# Fitting a minibinder to a polyhydroxyalkanoic acid synthase

Our target is a polyhydroxyalkanoic acid synthase from Pseudomonadota, or possibly one domain of it: MRVPIKHDLPKEEVRRRLRERMPELPEHMPGGAAEMSSEWPSEDCMKLAVTAVGQTVRVAIEIEEKQVIVDLDLPPMLSFFKPLIAAAVADKGTRLLSGPDSDRGTKS

We start from this 77-residue minibinder: NVLEYFYENLLNIYRRGGKRAFNKVRILLKIVLKILKFLFVLLAPSEEDAEEDKEFWDEVEEIVEEIFEAAKEEAEN

A model of the two together, with the target as the first chain:
């Protein structure tokens, strides 16, 4: 699934941030148990693979002039999560959905 | 509604695959959310926007965790 992240940075600054800060990503992972690798197939494309519990989440990061396209390749068992990611990304763009009424998490 | 769809799928995962399958999904979704948080914060145009993005994605993670707990409680009675 494709997640656009708007930016107003020069592409060189985006490349610099990705190269310099990506090694910090393992520190953010739950329990530090995820195995992570990254590569740069081209100047404007970075690929990330995170493996945990026998599954791999793959991410392709494409750098454009005014946005970065994050292509999330989720394992099939997570396909049901895609609508929530899409809603959160849309909500992030408006900030209005951070209100209490939009955050109702339980109805059973 | 997106949150109800998410809840129902988690409940089904626990009922069909048990606690092990449920916890596996929980870990993987947390990883996905932390990747998204990291990237949004990294590309924020200012420190203020980076802080707002941190707060936003932390809230999303909290909501997701609350739904995990609700589905677990329902499945376990």
């Amino acid at each position: 699934m494709r997640v656009p992240i708007k930016h107003d940075l020069p592409k060189e600054e985006v490349r610099r941030r990705l190269r310099e800060r990506m090694p910090e990503l393992p520190e953010h992972m739950p329990g530090g148990a995820a195995e992570m690798s990254s590569e740069w197939p081209s100047e404007d494309c970075m690929k990330l693979a995170v493996t945990a519990v026998g599954q791999t989440v793959r991410v392709a990061i494409e750098i454009e002039e005014k946005q970065v396209i994050v292509d999330l390749d989720l394992p099939p068992m997570l396909s049901f999560f895609k609508p929530l990611i899409a809603a959160a990304v849309a909500d992030k763009g408006t900030r209005l959905l951070s209100g209490p009424d939009s955050d109702r998490g339980t109805k059973s | 509604n997106v949150l109800e769809y998410f809840y129902e799928n988690l409940l089904n995962i626990y009922r069909r695959g048990g606690k092990r399958a449920f916890n596996k999904v929980r870990i993987l979704l947390k990883i996905v959310l932390k990747i998204l948080k990291f990237l949004f914060v990294l590309l924020a145009p200012s420190e203020e926007d980076a802080e707002e993005d941190k707060e936003f994605w932390d809230e999303v993670e909290e909501i997701v965790e609350e739904i995990f707990e609700a589905a677990k409680e329902e499945a376990e009675n």

The site is a largely hydrophobic trough, with strands for a floor and helices along the sides. The binder lays its second helix in the trough, from the target's V53 at one end to R17 at the other. Its first helix covers the target's F80, and its third runs past the target's A88 and K92.

Keep in mind that every structure and outcome here is computed, so any effect on binding, however believable, is a prediction. We compare each variant with the best design so far, which we call the reference. Mutations are always in the binder.

## 1. L29→M/F40→Y

We begin with L29→M/F40→Y, which ranks higher than the starting design. Both positions are on the second helix. The binder's methionine keeps leucine's contacts with the target's L78 and F81 and also reaches F80. Tyrosine stays against the target's I5 and K92 but leaves V3. A flexible chain may suit the first patch, and a hydroxyl the more polar second, but we cannot divide the credit. This variant becomes the reference.

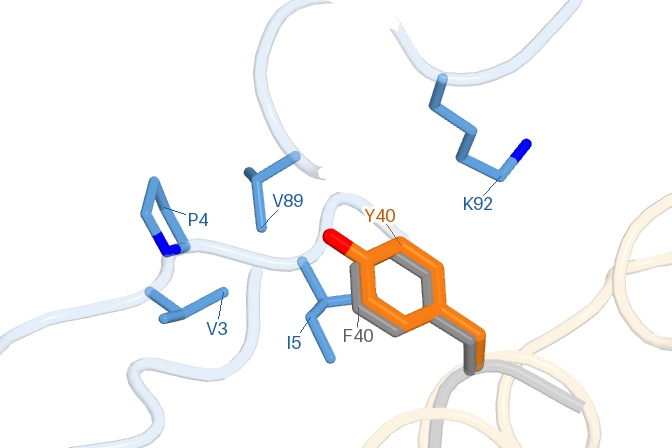
F40→Y near the target's V3, I5 and K92, with the old side chain gray, the new one orange and target residues blue. In every panel, a dashed line is a polar contact in that particular model; the text counts only contacts that most of the models share.

## 2. E4→D/V25→W

With E4→D/V25→W, the design ranks far lower. Position 4, on the first helix, has no lasting target contact in either form. On the second helix, valine rests against the target's F80, whereas tryptophan lies over P75, M77 and L78. Even the distant hydrogen bond from the binder's A44 to the target's R17 disappears. The likely explanation is that the bulky ring shifts how the helix sits.

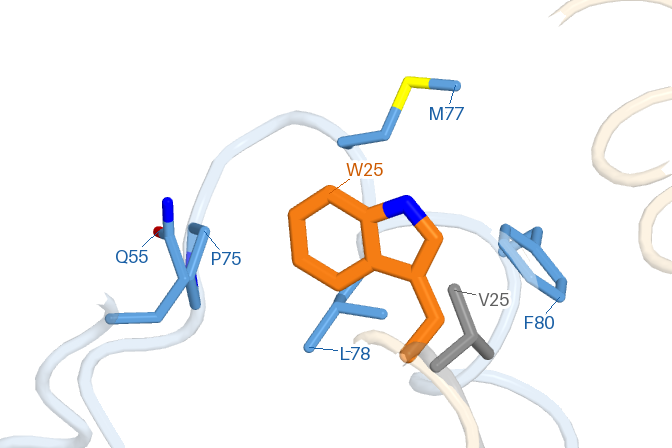
V25→W with the target's P75, M77, L78 and F80.

## 3. D53→E/F56→Y

On the third helix, D53→E/F56→Y leaves the ranking about where it was. Glutamate keeps the salt bridge to the target's K92, though it loses aspartate's close packing there. Tyrosine stays beside the target's A88 and K92, trades D91 for R95, and hydrogen-bonds to the backbone of A88. That bond brings no visible gain, perhaps because water could serve the hydroxyl equally well. We keep the reference.

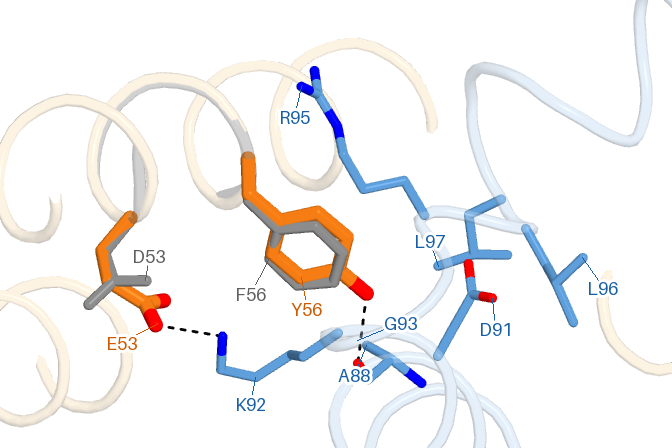
D53→E/F56→Y near the target's A88, D91, K92 and R95.

## 4. N1→S/M29→I

Next comes N1→S/M29→I, and it ranks higher. Neither residue at the binder's first position holds on to the target. Isoleucine keeps the target's L78 and F81 and gives up F80, while the binder's I27 leaves the target's V53. So the contacts alone don't explain the gain. A stiffer side chain may fit more economically, or serine may help start the first helix. We carry both mutations forward in the new reference.

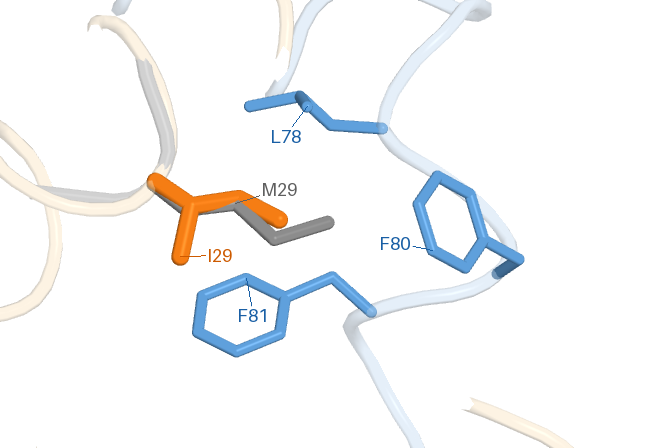
M29→I with the target's L78, F80 and F81.

## 5. Y40→F/F56→Y

Y40→F/F56→Y ranks level with the reference. Phenylalanine at 40 keeps the target's I5 and K92 and adds V3 and V89. Tyrosine at 56 again bonds to the backbone of the target's A88. We have effectively moved a hydroxyl from one ring to another, and neither site appears to care much.

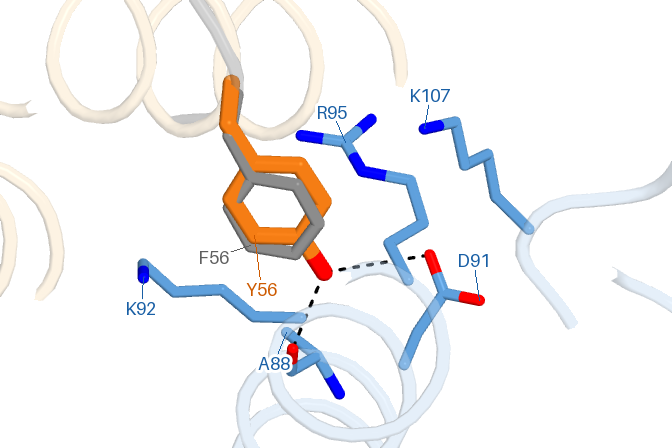
F56→Y beside the target's A88, D91, K92 and R95.

## 6. L42→Q/F56→V

The pair L42→Q/F56→V ranks lower. Near the end of the second helix, leucine nestles among the target's R17, L18 and R21. Glutamine keeps the backbone hydrogen bond to R17, but its side chain rests only on R21. Meanwhile, valine at 56 loses the ring's contacts with the target's A88, D91 and K92, and merely grazes R95. Both mutations remove hydrophobic coverage, so either could be responsible.

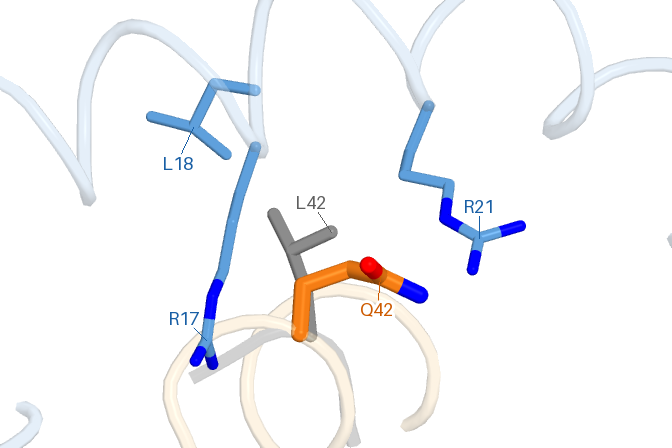
L42→Q with the target's R17, L18 and R21.

## 7. N9→A/V60→I

There is no real change in rank with N9→A/V60→I. On the first helix, alanine still meets the target's F80, so the amide seems dispensable. On the third, valine only brushes the target's L84 and A88, and isoleucine settles more firmly against A88. That small addition at the rim earns nothing we can detect.

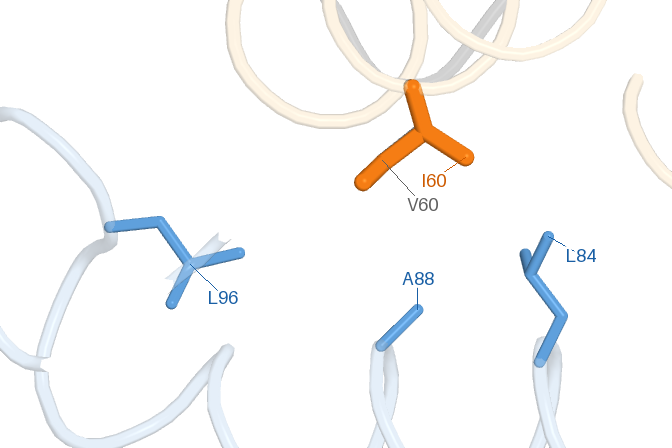
V60→I near the target's L84 and A88.

## 8. L43→P/D53→E

Now take L43→P/D53→E, which ranks about the same as the reference. Leucine reaches the target's I5, V14 and V68, while proline touches H7 instead. Glutamate again preserves the salt bridge to the target's K92. You might expect a penalty for proline, but this is the very end of the second helix, where it may disturb little. New contacts from the binder's L3 to the target's L84, and from the binder's L36 to the target's I85, could also compensate.

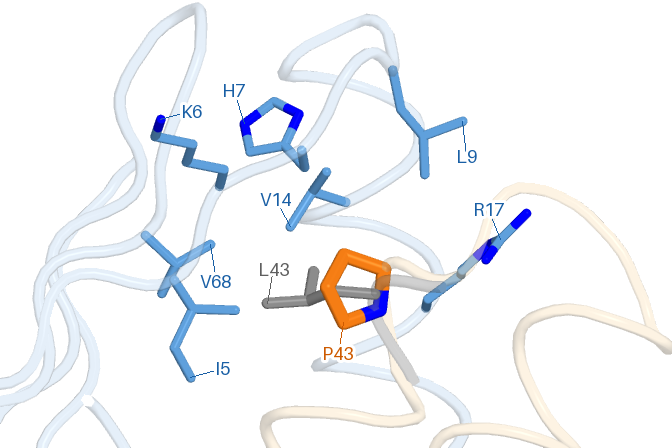
L43→P with the target's I5, H7, V14 and V68.

## 9. I13→V/F56→Y

I13→V/F56→Y also holds its rank. The shorter valine on the first helix still reaches the target's F80. Tyrosine now hydrogen-bonds to the target's D91 and to the backbones of A88 and K92. Notice that even this richer network leaves the standing unchanged, so extra hydrogen bonds here need not mean stronger predicted binding.

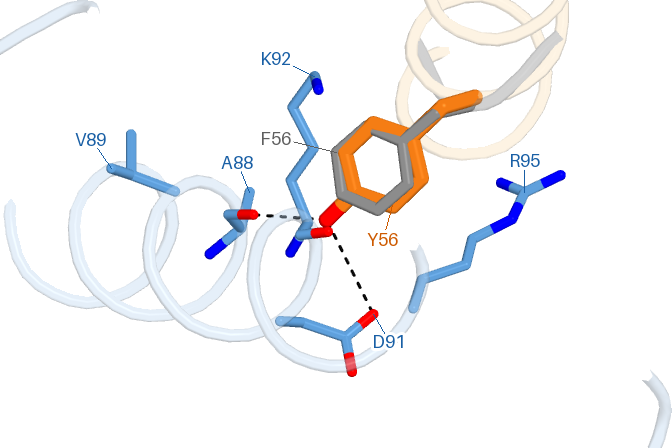
F56→Y among the target's A88, D91, K92 and R95.

## 10. K24→F/I35→K

For K24→F/I35→K, the result is a far lower rank. Phenylalanine at 24 touches the target's V53, just as lysine does. Position 35, midway along the second helix, changes more: isoleucine sits on the target's V59 in the floor of the trough, and lysine loses that contact and only skims M36. Putting a charge into such greasy surroundings is the probable cost, although the mutation is not tested alone.

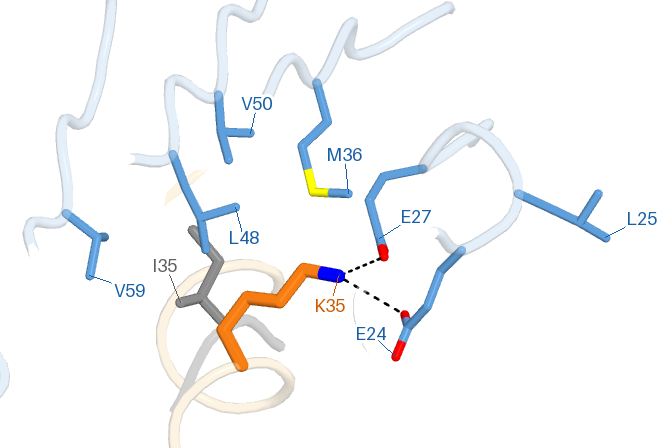
I35→K near the target's M36, L48, V50 and V59.

## 11. I29→V/F56→L

Trimming side chains with I29→V/F56→L makes little difference to the ranking. Valine keeps the target's F81 but no longer reaches L78. Leucine keeps the target's K92 and exchanges A88 and D91 for L97. The binder's L3 also picks up the target's L96 and D103, which may offset some losses. Apparently position 56 can manage without a ring.

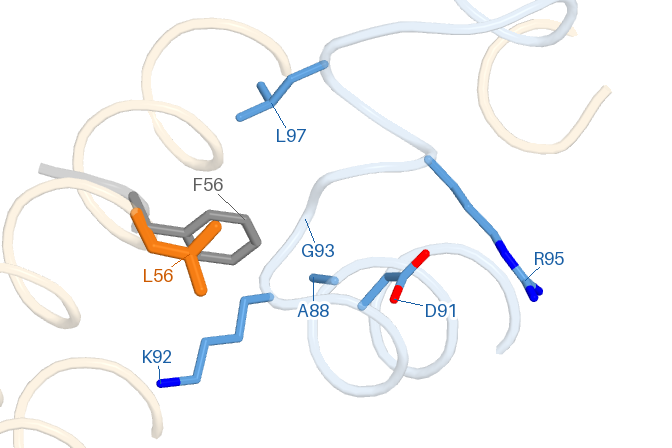
F56→L with the target's A88, D91, K92 and L97.

## 12. I13→L/K24→E

The variant I13→L/K24→E ranks alongside the reference. Leucine at 13 lets go of the target's F80, which suggests that contact is peripheral. At 24, glutamate touches the target's V53 as lysine does, despite the reversed charge. The carbon stem of the side chain probably makes this contact, leaving the tip in water.

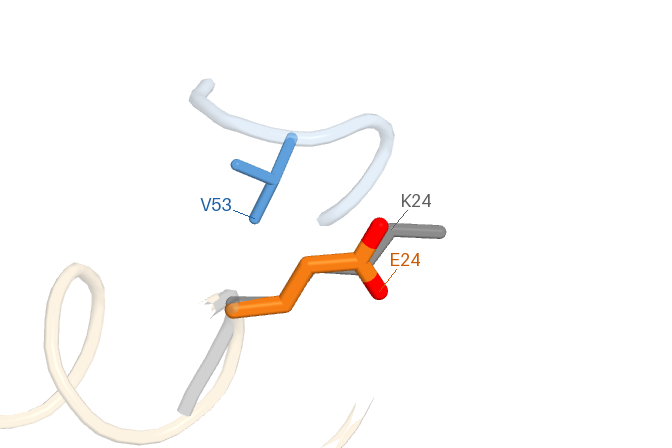
K24→E next to the target's V53.

## 13. Y40→I/V60→M

When we make Y40→I/V60→M, the design ranks lower. Isoleucine touches the same target residues as tyrosine, I5 and K92, though a branched chain may cover them less well than a flat ring. Methionine lies against the target's L84 and A88, where valine makes only glancing contact, but the binder's V64 loses its hold on L84. The cost could come from the missing ring or from crowding along the third helix.

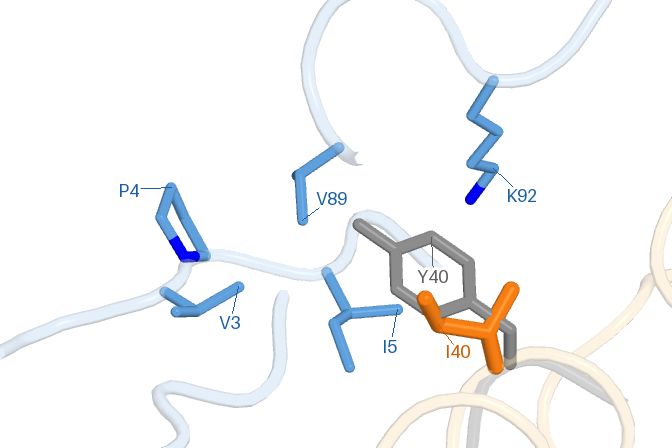
Y40→I with the target's V3, I5, V89 and K92.

## 14. Y40→F/I67→V

Y40→F/I67→V neither rises nor falls appreciably in rank. Position 67, on the third helix, stays clear of the target either way. Phenylalanine keeps the target's I5 and K92 and regains V3. Together with variant 5, this suggests that the hydroxyl at 40 is optional, and that it may have contributed little to variant 1.

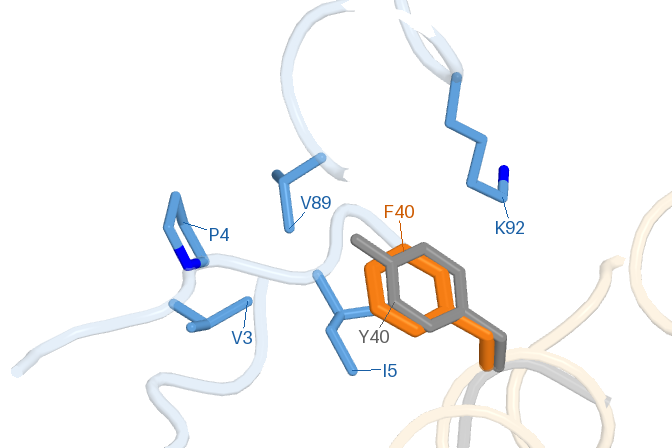
Y40→F near the target's V3, I5 and K92.

## 15. N9→F/V25→L

Enlarging side chains with N9→F/V25→L gives a design that ranks far lower. Both new residues touch the target's F80, and leucine adds M77. But look along the first helix: the binder's V2, Y5 and I13 lose the target's A87, P83 and F80, respectively. Extra bulk around F80 seems to lever that helix away. This echoes variant 2, though here the new ring at 9 may share the blame.

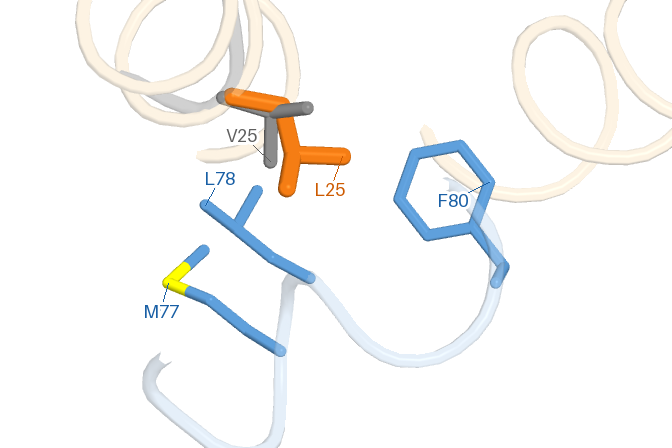
V25→L with the target's M77, L78 and F80.

## 16. I13→T/K30→F

After I13→T/K30→F, the rank is essentially unchanged. Threonine only grazes the target's F80, another sign that position 13 is forgiving. On the second helix, lysine rests against the target's P30, and phenylalanine hardly reaches it. An aromatic ring can stack well on proline, but this one does not appear placed to do so.

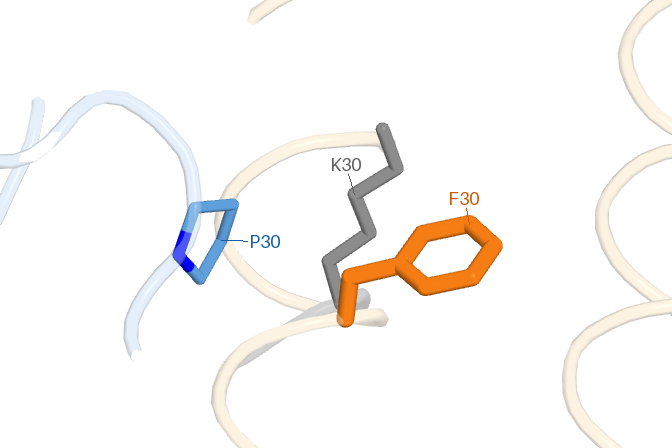
K30→F beside the target's P30.

## 17. L42→R/D53→E

L42→R/D53→E ranks lower than the reference. Glutamate keeps the salt bridge to the target's K92, as it does in two variants that hold their rank, so suspicion falls on position 42. Arginine retains the backbone hydrogen bond to the target's R17, but loses the side-chain packing against R17 and L18 and brings a positive charge close to R21. Like glutamine, it seems a poor substitute for leucine here.

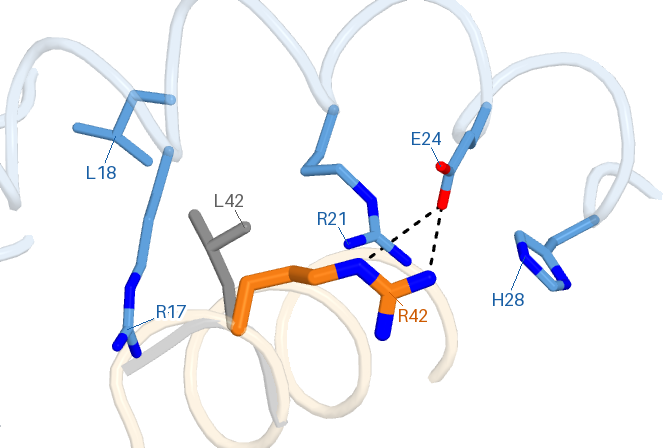
L42→R with the target's R17, L18 and R21.

## What this target wants

The best design is variant 4, which differs from the start by N1→S/L29→I/F40→Y. It ranks far higher than the starting design, and its interface is predicted with confidence.

Here is its sequence: SVLEYFYENLLNIYRRGGKRAFNKVRILIKIVLKILKFLYVLLAPSEEDAEEDKEFWDEVEEIVEEIFEAAKEEAEN

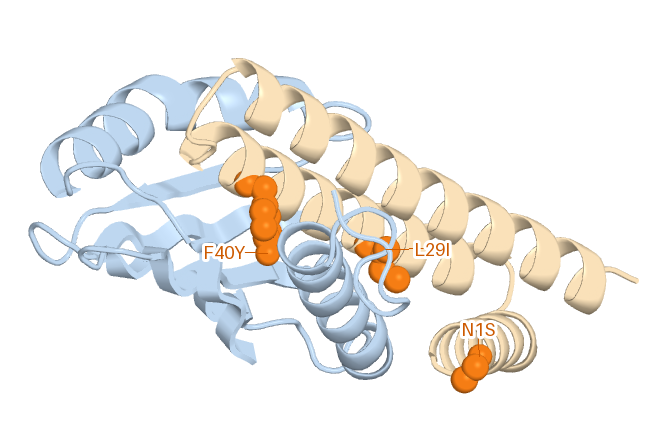
The whole final complex, with the target pale blue, the binder pale orange and the side chains that differ from the start as orange spheres.

So what do the predictions favor? They favor a hydrophobic second helix seated in the trough. The binder's L28, I31, V32, L33, I35, L36, F38 and L39 form much of that surface, though only I35 among them is probed. Position 29 does well with isoleucine or valine against the target's F81. Position 40 appears to prefer an aromatic ring, and 42 a leucine beside the target's R17, L18 and R21.

Around the target's F80, the better designs keep valine at binder position 25 and a modest side chain at 9. On the third helix, either acid at 53 pairs with the target's K92, and 56 accepts phenylalanine, tyrosine or leucine. Positions 13 and 30 look permissive, and 24 takes either charge.

Because the mutations come in pairs, the cautions remain inferences: avoid added bulk near the target's F80, a charge at binder position 35, and polar or positive side chains at 42. The predictions favor a close hydrophobic fit, and show little reward for extra hydrogen bonds at the rim.